The target is the DRBM domain of ribonuclease 3 from Brucella suis biovar 1.

Target sequence: DAKTELQEWAHQQGNVHPVYAILSRSGPDHDPLFLVEVTVKGFAPEKGEGRSKRIAEQSAAEAMLYREGV

Starting binder sequence: SRADALRYLRKAVIRLVRKFRKLLKRLKRPSPEAEAFYARMKKLADRAFKTEDLDKVIRIIAELREYIEIARARVEEEAAQ

Here is the predicted structure of the unmutated complex.
Amino acid sequence: DAKTELQEWAHQQGNVHPVYAILSRSGPDHDPLFLVEVTVKGFAPEKGEGRSKRIAEQSAAEAMLYREGV
Amino acid sequence: SRADALRYLRKAVIRLVRKFRKLLKRLKRPSPEAEAFYARMKKLADRAFKTEDLDKVIRIIAELREYIEIARARVEEEAAQ
Repeated sequence: DAKTELQEWAHQQGNVHPVYAILSRSGPDHDPLFLVEVTVKGFAPEKGEGRSKRIAEQSAAEAMLYREGV
Repeated sequence: SRADALRYLRKAVIRLVRKFRKLLKRLKRPSPEAEAFYARMKKLADRAFKTEDLDKVIRIIAELREYIEIARARVEEEAAQ
């Protein structure tokens, strides 16, 4: 679970926590696309997307972990 | 659409690189060879975000999968020692 991994990593970096915000919801109601941003204090934010809020958050966490080499 | 395809393929790239990183966590000790493979994989994967050529991204994915197989074999060999 990428969100859990990111939370553990953030704690190790300085006892900080990821914060997720929905940037947009687009597409038709039956096939939405969520764009989410994850922020960890001291690190550049990262974005993720998905058909649900949860999937988009997981994608954002995956992207941040990828960028940070985790 | 082309943009949708790129988005999908780039997610696959991220997941492949992270799969390899998780494989490295199974090592008993840090391996300079394993870290070198990771650096090469990351450099290759980063190129997928510098091109909008779908065929190029597809080829990058295929190469990444090959790297994972090589790395898995090396991890298994090291664990058997």

The structures and binding effects described here, however plausible, are computed and have not been measured.

## Trial 1: R18Y and K42G

In the starting binder, R18 on helix 1 forms a salt bridge with target E5 and packs against L65 and Y66. K42, on helix 2, also leans on Y66. Swapping both is predicted to be strongly deleterious, leaving no reliable binding pose. Tyrosine cannot replace arginine's charge, and glycine tends to loosen a helix, so either could be responsible.

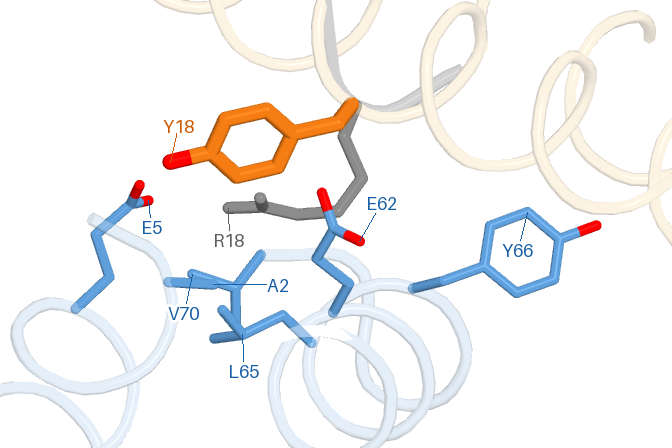
R18Y laid onto the starting pose, with the old side chain gray, the new one orange, and target residues including E5, L65 and Y66 blue. These views use one predicted model apiece and draw its polar contacts as dashes; the discussion ignores those that don't recur across predictions.

## Trial 2: K11N and F20Y

Both positions lie on helix 1, where K11 grazes target E49 and S59 and F20 has no lasting target contact. The pair is predicted to be beneficial, and this variant becomes the parent, the best design so far, on which further swaps are made.

N11 only brushes S59, and Y20 stays off the target. Elsewhere, binder R18 gains a salt bridge to target E62, while R15 trades its own for packing. Binder K42 and D46 lose their hold on Y66, and R7 comes near target R51. The benefit may arise from this rearrangement, but neither swap can be credited alone.

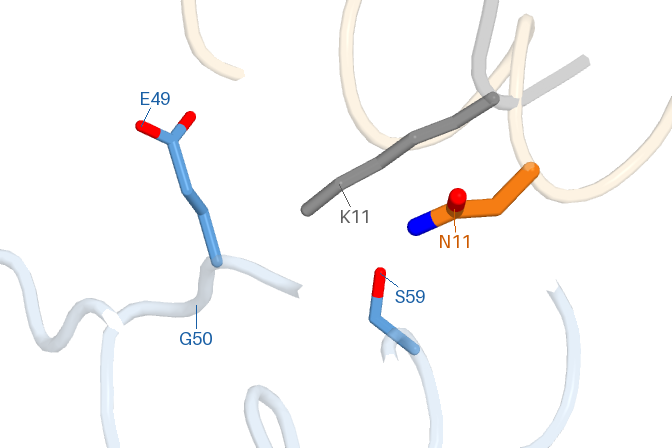
K11N beside target E49, G50 and S59.

## Trial 3: A45S and R59A

Binder A45, on helix 2, lies at the fringe of target Y66, while R59 on helix 3 makes no steady contact. The prediction is neutral, and the parent is retained. S45 skims Y66 as alanine did and A59 remains uninvolved, which probably explains why little changes.

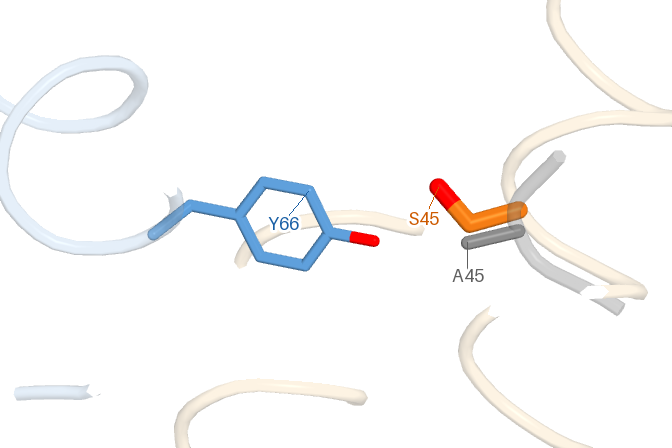
A45S next to target Y66.

## Trial 4: K22Y and K25F

Of these helix 1 lysines, K22 pairs with target E5 and K25 hydrogen-bonds to the backbone of G69. Replacing them with aromatics is predicted to be highly deleterious, and the model cannot place the binder with confidence. Neither ring offers E5 a positive charge, and phenylalanine's side chain cannot donate a hydrogen bond, so polar contacts may be what is missing.

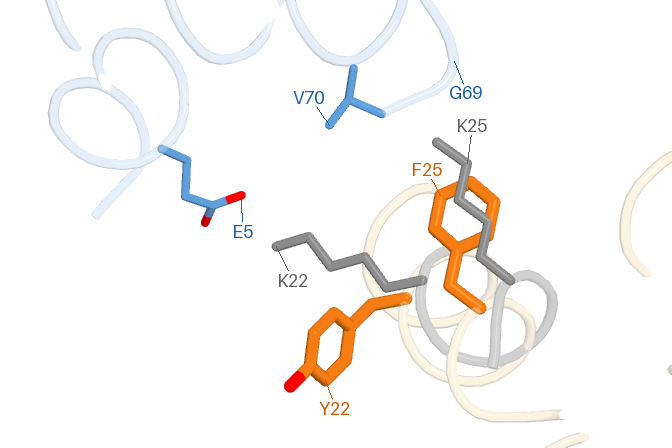
K25F and K22Y near target E5, G69 and V70.

## Trial 5: S1A and R18I

S1, in the binder's opening loop, has no regular partner. R18 now bridges target E5 and E62, packs on E62, L65 and Y66, and hydrogen-bonds to the V70 backbone. A strongly deleterious effect is predicted, with no dependable pose. R18I is the likelier cause, since isoleucine is hydrophobic like arginine's stem but lacks its reach and charged tip.

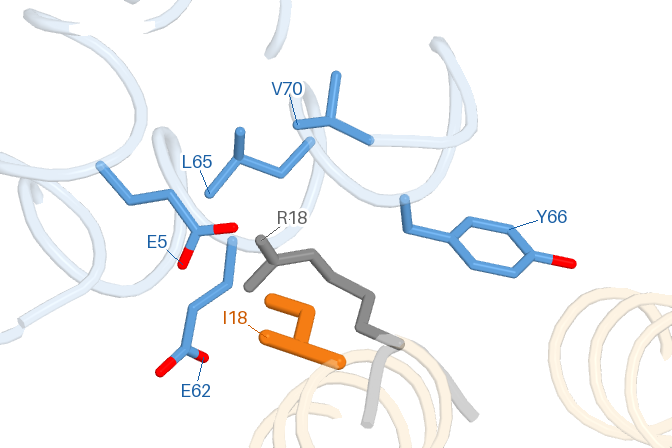
R18I among target E5, E62, L65, Y66 and V70.

## Trial 6: K25N

This swap alters only the helix 1 lysine that hydrogen-bonds to the backbone of target G69. It is predicted to be beneficial and is carried into the parent.

N25 keeps the hydrogen bond, while binder R21 gains packing on G69 and K42 returns to Y66. A backbone partner needs no formal charge, and the shorter amide may let this end of the helix settle closer.

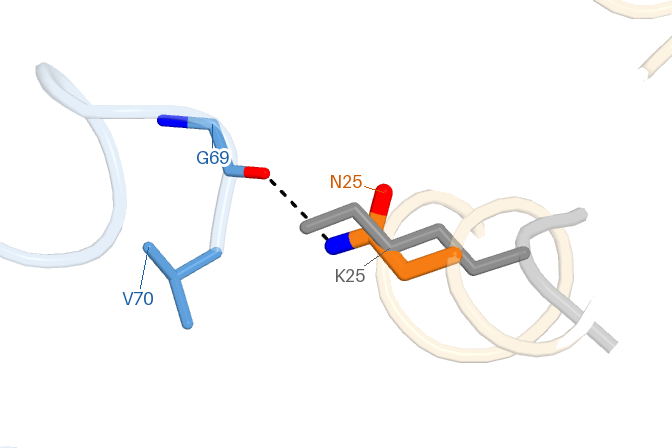
K25N beside target G69 and V70.

## Trial 7: N11Q and I14K

Midway along helix 1, N11 just reaches target S59 and I14 rests on Y66. Together the swaps are predicted to be beneficial, and the parent takes on both.

Q11 hydrogen-bonds to S59 and packs against it, plausibly thanks to its extra methylene. K14 lies against both E62 and Y66, so its long stem may stand in for isoleucine while its charge suits the acidic neighbor, although no salt bridge appears. Binder F49 also gains packing on Y66, whereas R7, R18 and K42 lose packing on target E49, E62 and Y66, respectively. Each swap's share of the benefit is unknown.

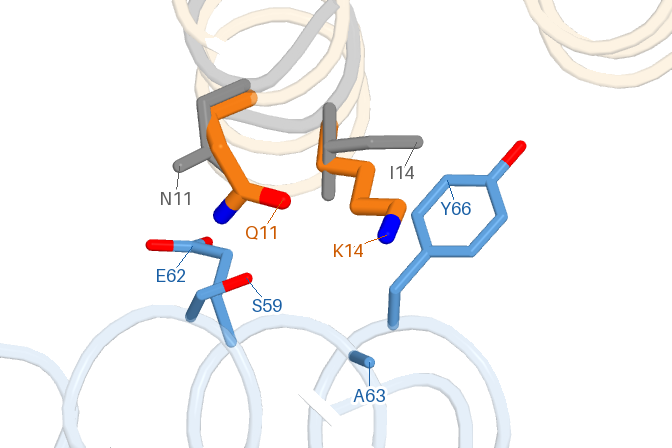
I14K and N11Q facing target S59, E62, A63 and Y66.

## Trial 8: V17W and K22Y

On helix 1, V17 packs against target Y66 and K22 forms its salt bridge with E5. This combination is predicted to be severely deleterious, and no convincing pose emerges. Tryptophan may be too large for valine's space. However, K22Y again removes the charge facing E5, which could be enough by itself.

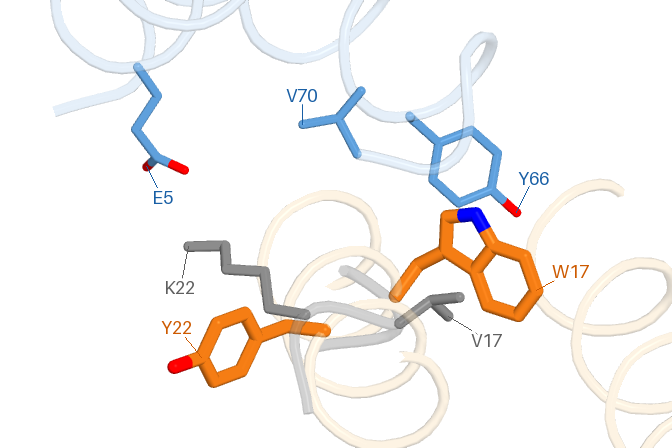
K22Y and V17W laid onto the parent's pose near target E5, Y66 and V70.

## Trial 9: R18I and K42I

Binder R18 still ties together target E5, E62, L65, Y66 and V70, while K42 has only a glancing contact with Y66. Isoleucine at both sites is predicted to be strongly deleterious, with the binder's placement left uncertain. R18I has now fared badly alongside different partners, strengthening the suspicion that the arginine is needed.

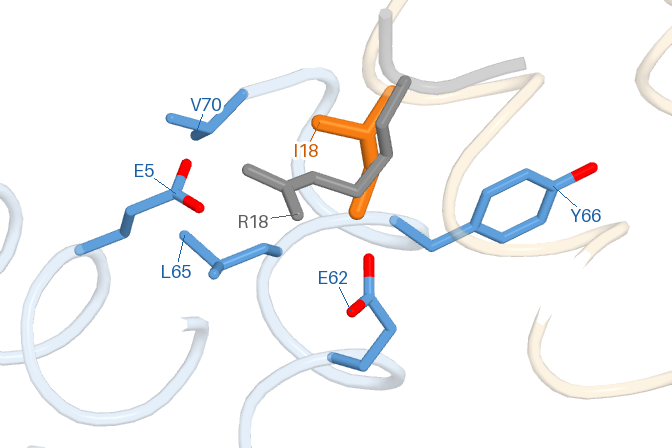
R18I laid onto the parent's pose among target E5, E62, L65, Y66 and V70.

## Trial 10: R7E and A45G

Early in helix 1, R7 packs on target L33 and sits near the like-charged R51. Binder A45 grazes Y66. The predicted effect is highly deleterious, and no trustworthy pose is found. Glutamate might seem a good match for R51, but it could lose the L33 packing or be repelled by nearby target E49. Glycine could also weaken helix 2.

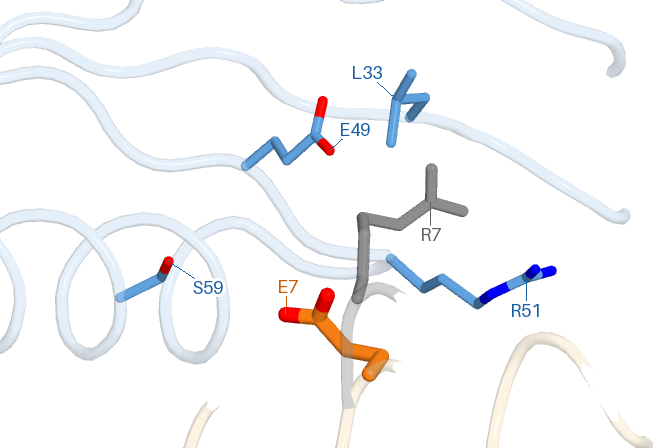
R7E near target L33, E49, R51 and S59.

## Trial 11: R18M and K22P

These helix 1 residues both form salt bridges to target E5, and R18 also reaches E62, L65, Y66 and V70. The swaps are predicted to be sharply deleterious, again without a settled pose. Methionine is long but uncharged, so E5 is left without these partners. Proline may distort the helix as well.

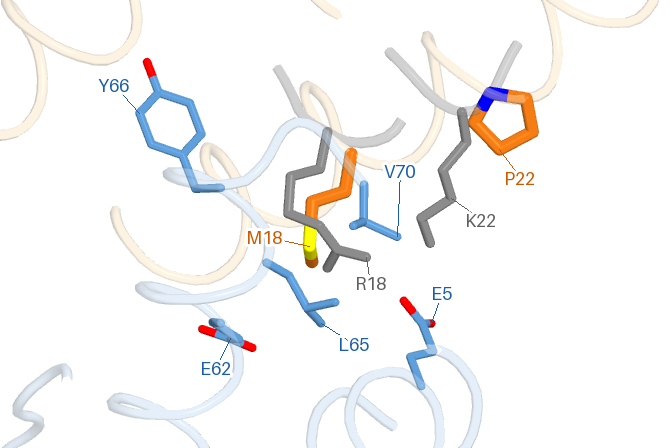
R18M and K22P near target E5, E62, L65, Y66 and V70.

## Trial 12: A12R and I68A

Neither A12 on helix 1 nor I68 on helix 3 holds a steady contact with the target. Changing them is predicted to be strongly deleterious. The new residues also stay clear, so contacts do not explain the result. Shrinking the isoleucine or enlarging the alanine may disturb the binder's own packing.

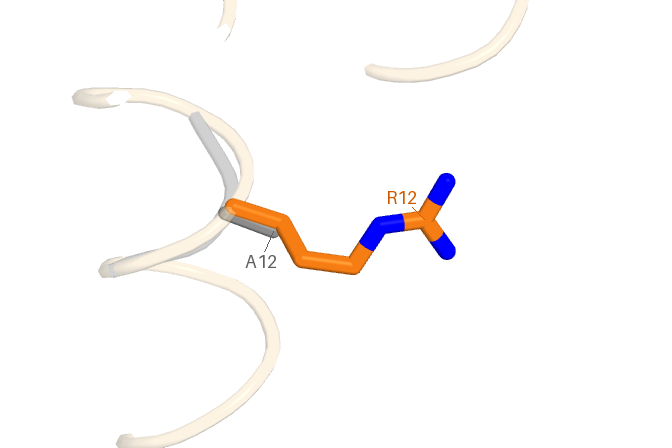
A12R, with no target residue close enough to be drawn.

## Trial 13: D4P and F49W

D4, near the start of helix 1, forms a salt bridge with target R51, and F49 on helix 2 packs against Y66. The prediction for this pair is highly deleterious.

P4 has no lasting target contact, while W49 still packs on Y66. Binder R18 regains packing on E62, and R7 is no longer close to R51. The missing salt bridge is a plausible cause, though proline's effect on the helix or tryptophan's bulk could contribute.

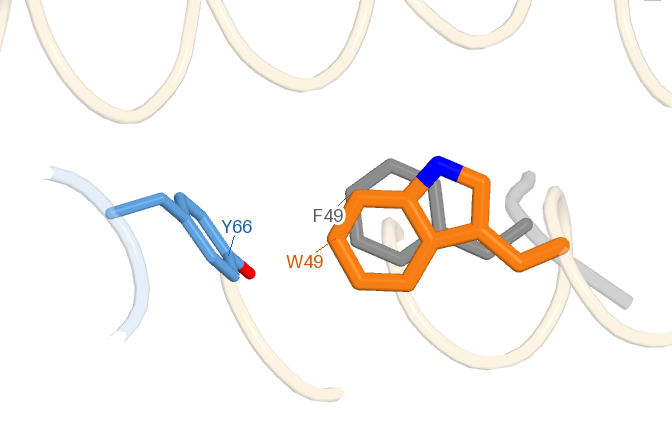
F49W against target Y66.

## Trial 14: R15N and K42Y

R15 on helix 1 lies against target E62, and binder K42 lightly touches Y66. These swaps are predicted to be strongly deleterious, yielding no credible pose. Asparagine gives up length and positive charge beside an acidic residue, while tyrosine may crowd the edge of Y66.

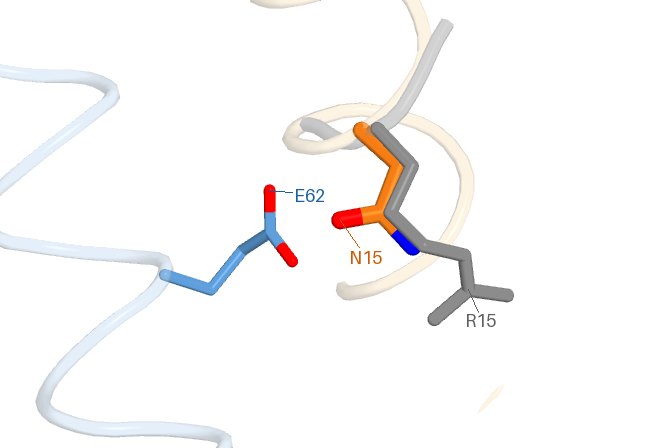
R15N laid onto the parent's pose beside target E62.

## Trial 15: R7W and Y38I

Binder R7 rests on target L33 close to R51, and Y38 on helix 2 skims Y66 and G69. A severely deleterious effect is predicted.

W7 packs on S59 instead of L33, and I38 loses touch with the target. Binder Q11 loses its hydrogen bond and packing with S59, and N25 its bond to G69, although R18 gains packing on E62. The indole may displace Q11, trading a specific polar contact for bulk.

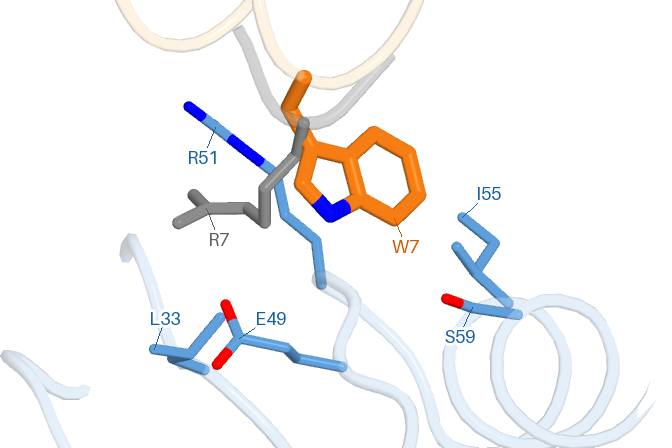
R7W among target L33, E49, R51, I55 and S59.

## Trial 16: S1K

The binder's first residue makes only a passing contact with target R51. Lysine here is predicted to be neutral, so the parent stays. K1 finds no steady partner and binder R7 slips off L33, suggesting that neither the terminal contact nor that packing contributes much.

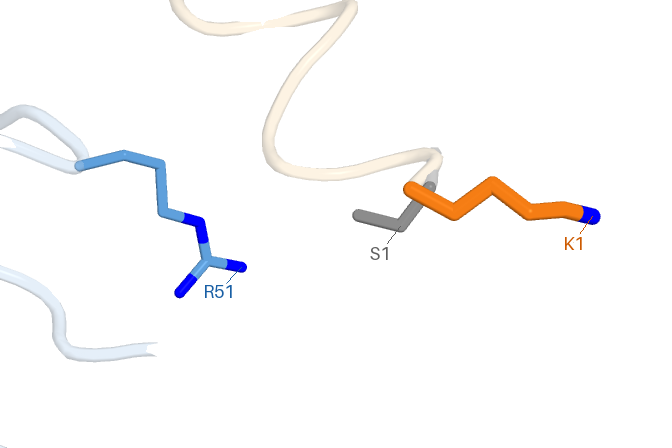
S1K near target R51.

## Trial 17: D4F and R15W

On helix 1, D4 pairs with target R51 and R15 packs against E62. Aromatics at both positions are predicted to be strongly deleterious.

F4 packs on R51 without the salt bridge, W15 hardly reaches E62, and binder K14 loses its E62 packing. Binder R7 moves from R51 to pack on E49, and R18 gains packing on E62. Such packing apparently cannot compensate for removing complementary charges.

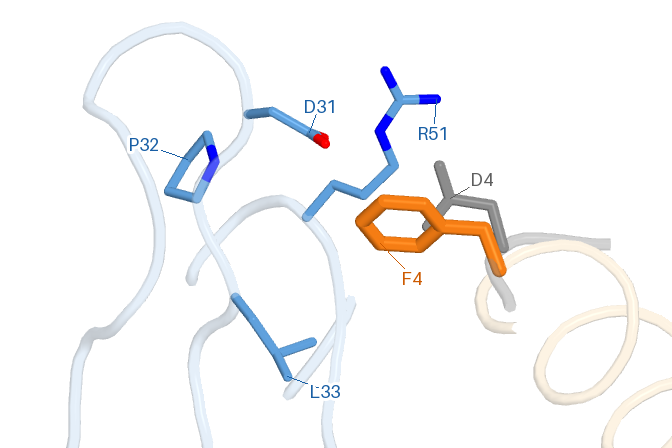
D4F beside target D31, P32, L33 and R51.

## The final design

The best design overall comes from trial 7 and differs from the start by K11Q, I14K, F20Y and K25N. It is predicted to bind far better than the starting binder, with a confidently modelled interface.

Final binder sequence: SRADALRYLRQAVKRLVRKYRKLLNRLKRPSPEAEAFYARMKKLADRAFKTEDLDKVIRIIAELREYIEIARARVEEEAAQ

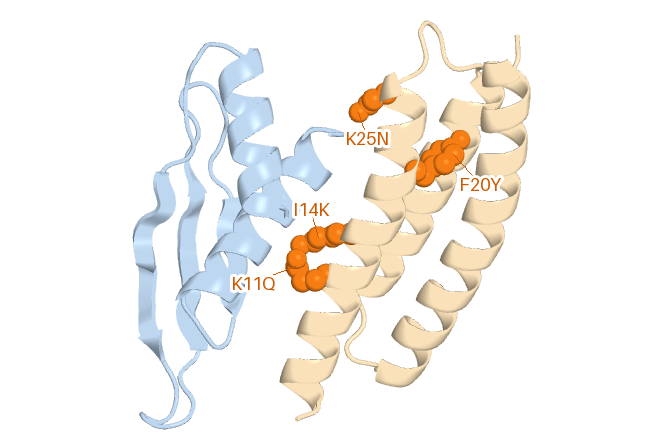
The final complex, with the target pale blue, the binder pale orange and the side chains that differ from the start as orange spheres.

## What this target wants from a binder

The predictions favor a helix that presents long, positively charged side chains to target E5 and E62. Binder R18 appears central, pairing with both acids while contacting L65, Y66 and the V70 backbone. K22 adds a salt bridge to E5, and K14 and R15 pack against E62. Target Y66 is covered by binder V17, F49 and the stems of K14 and R18.

Toward the edges, the predictions favor an acid at binder position 4 for target R51, glutamine at 11 for S59, and asparagine at 25 for the G69 backbone, with R21 packing alongside. Of the retained swaps, only K25N is tested alone.

The predictions disfavor replacing the charged residues at binder positions 4, 7, 15, 18 and 22, particularly with aromatic or hydrophobic ones, and introducing glycine or proline into the helices. These cautions come from paired swaps, so individual blame is uncertain. Distance from the target is no guarantee of tolerance either, as the A12R and I68A pair suggests.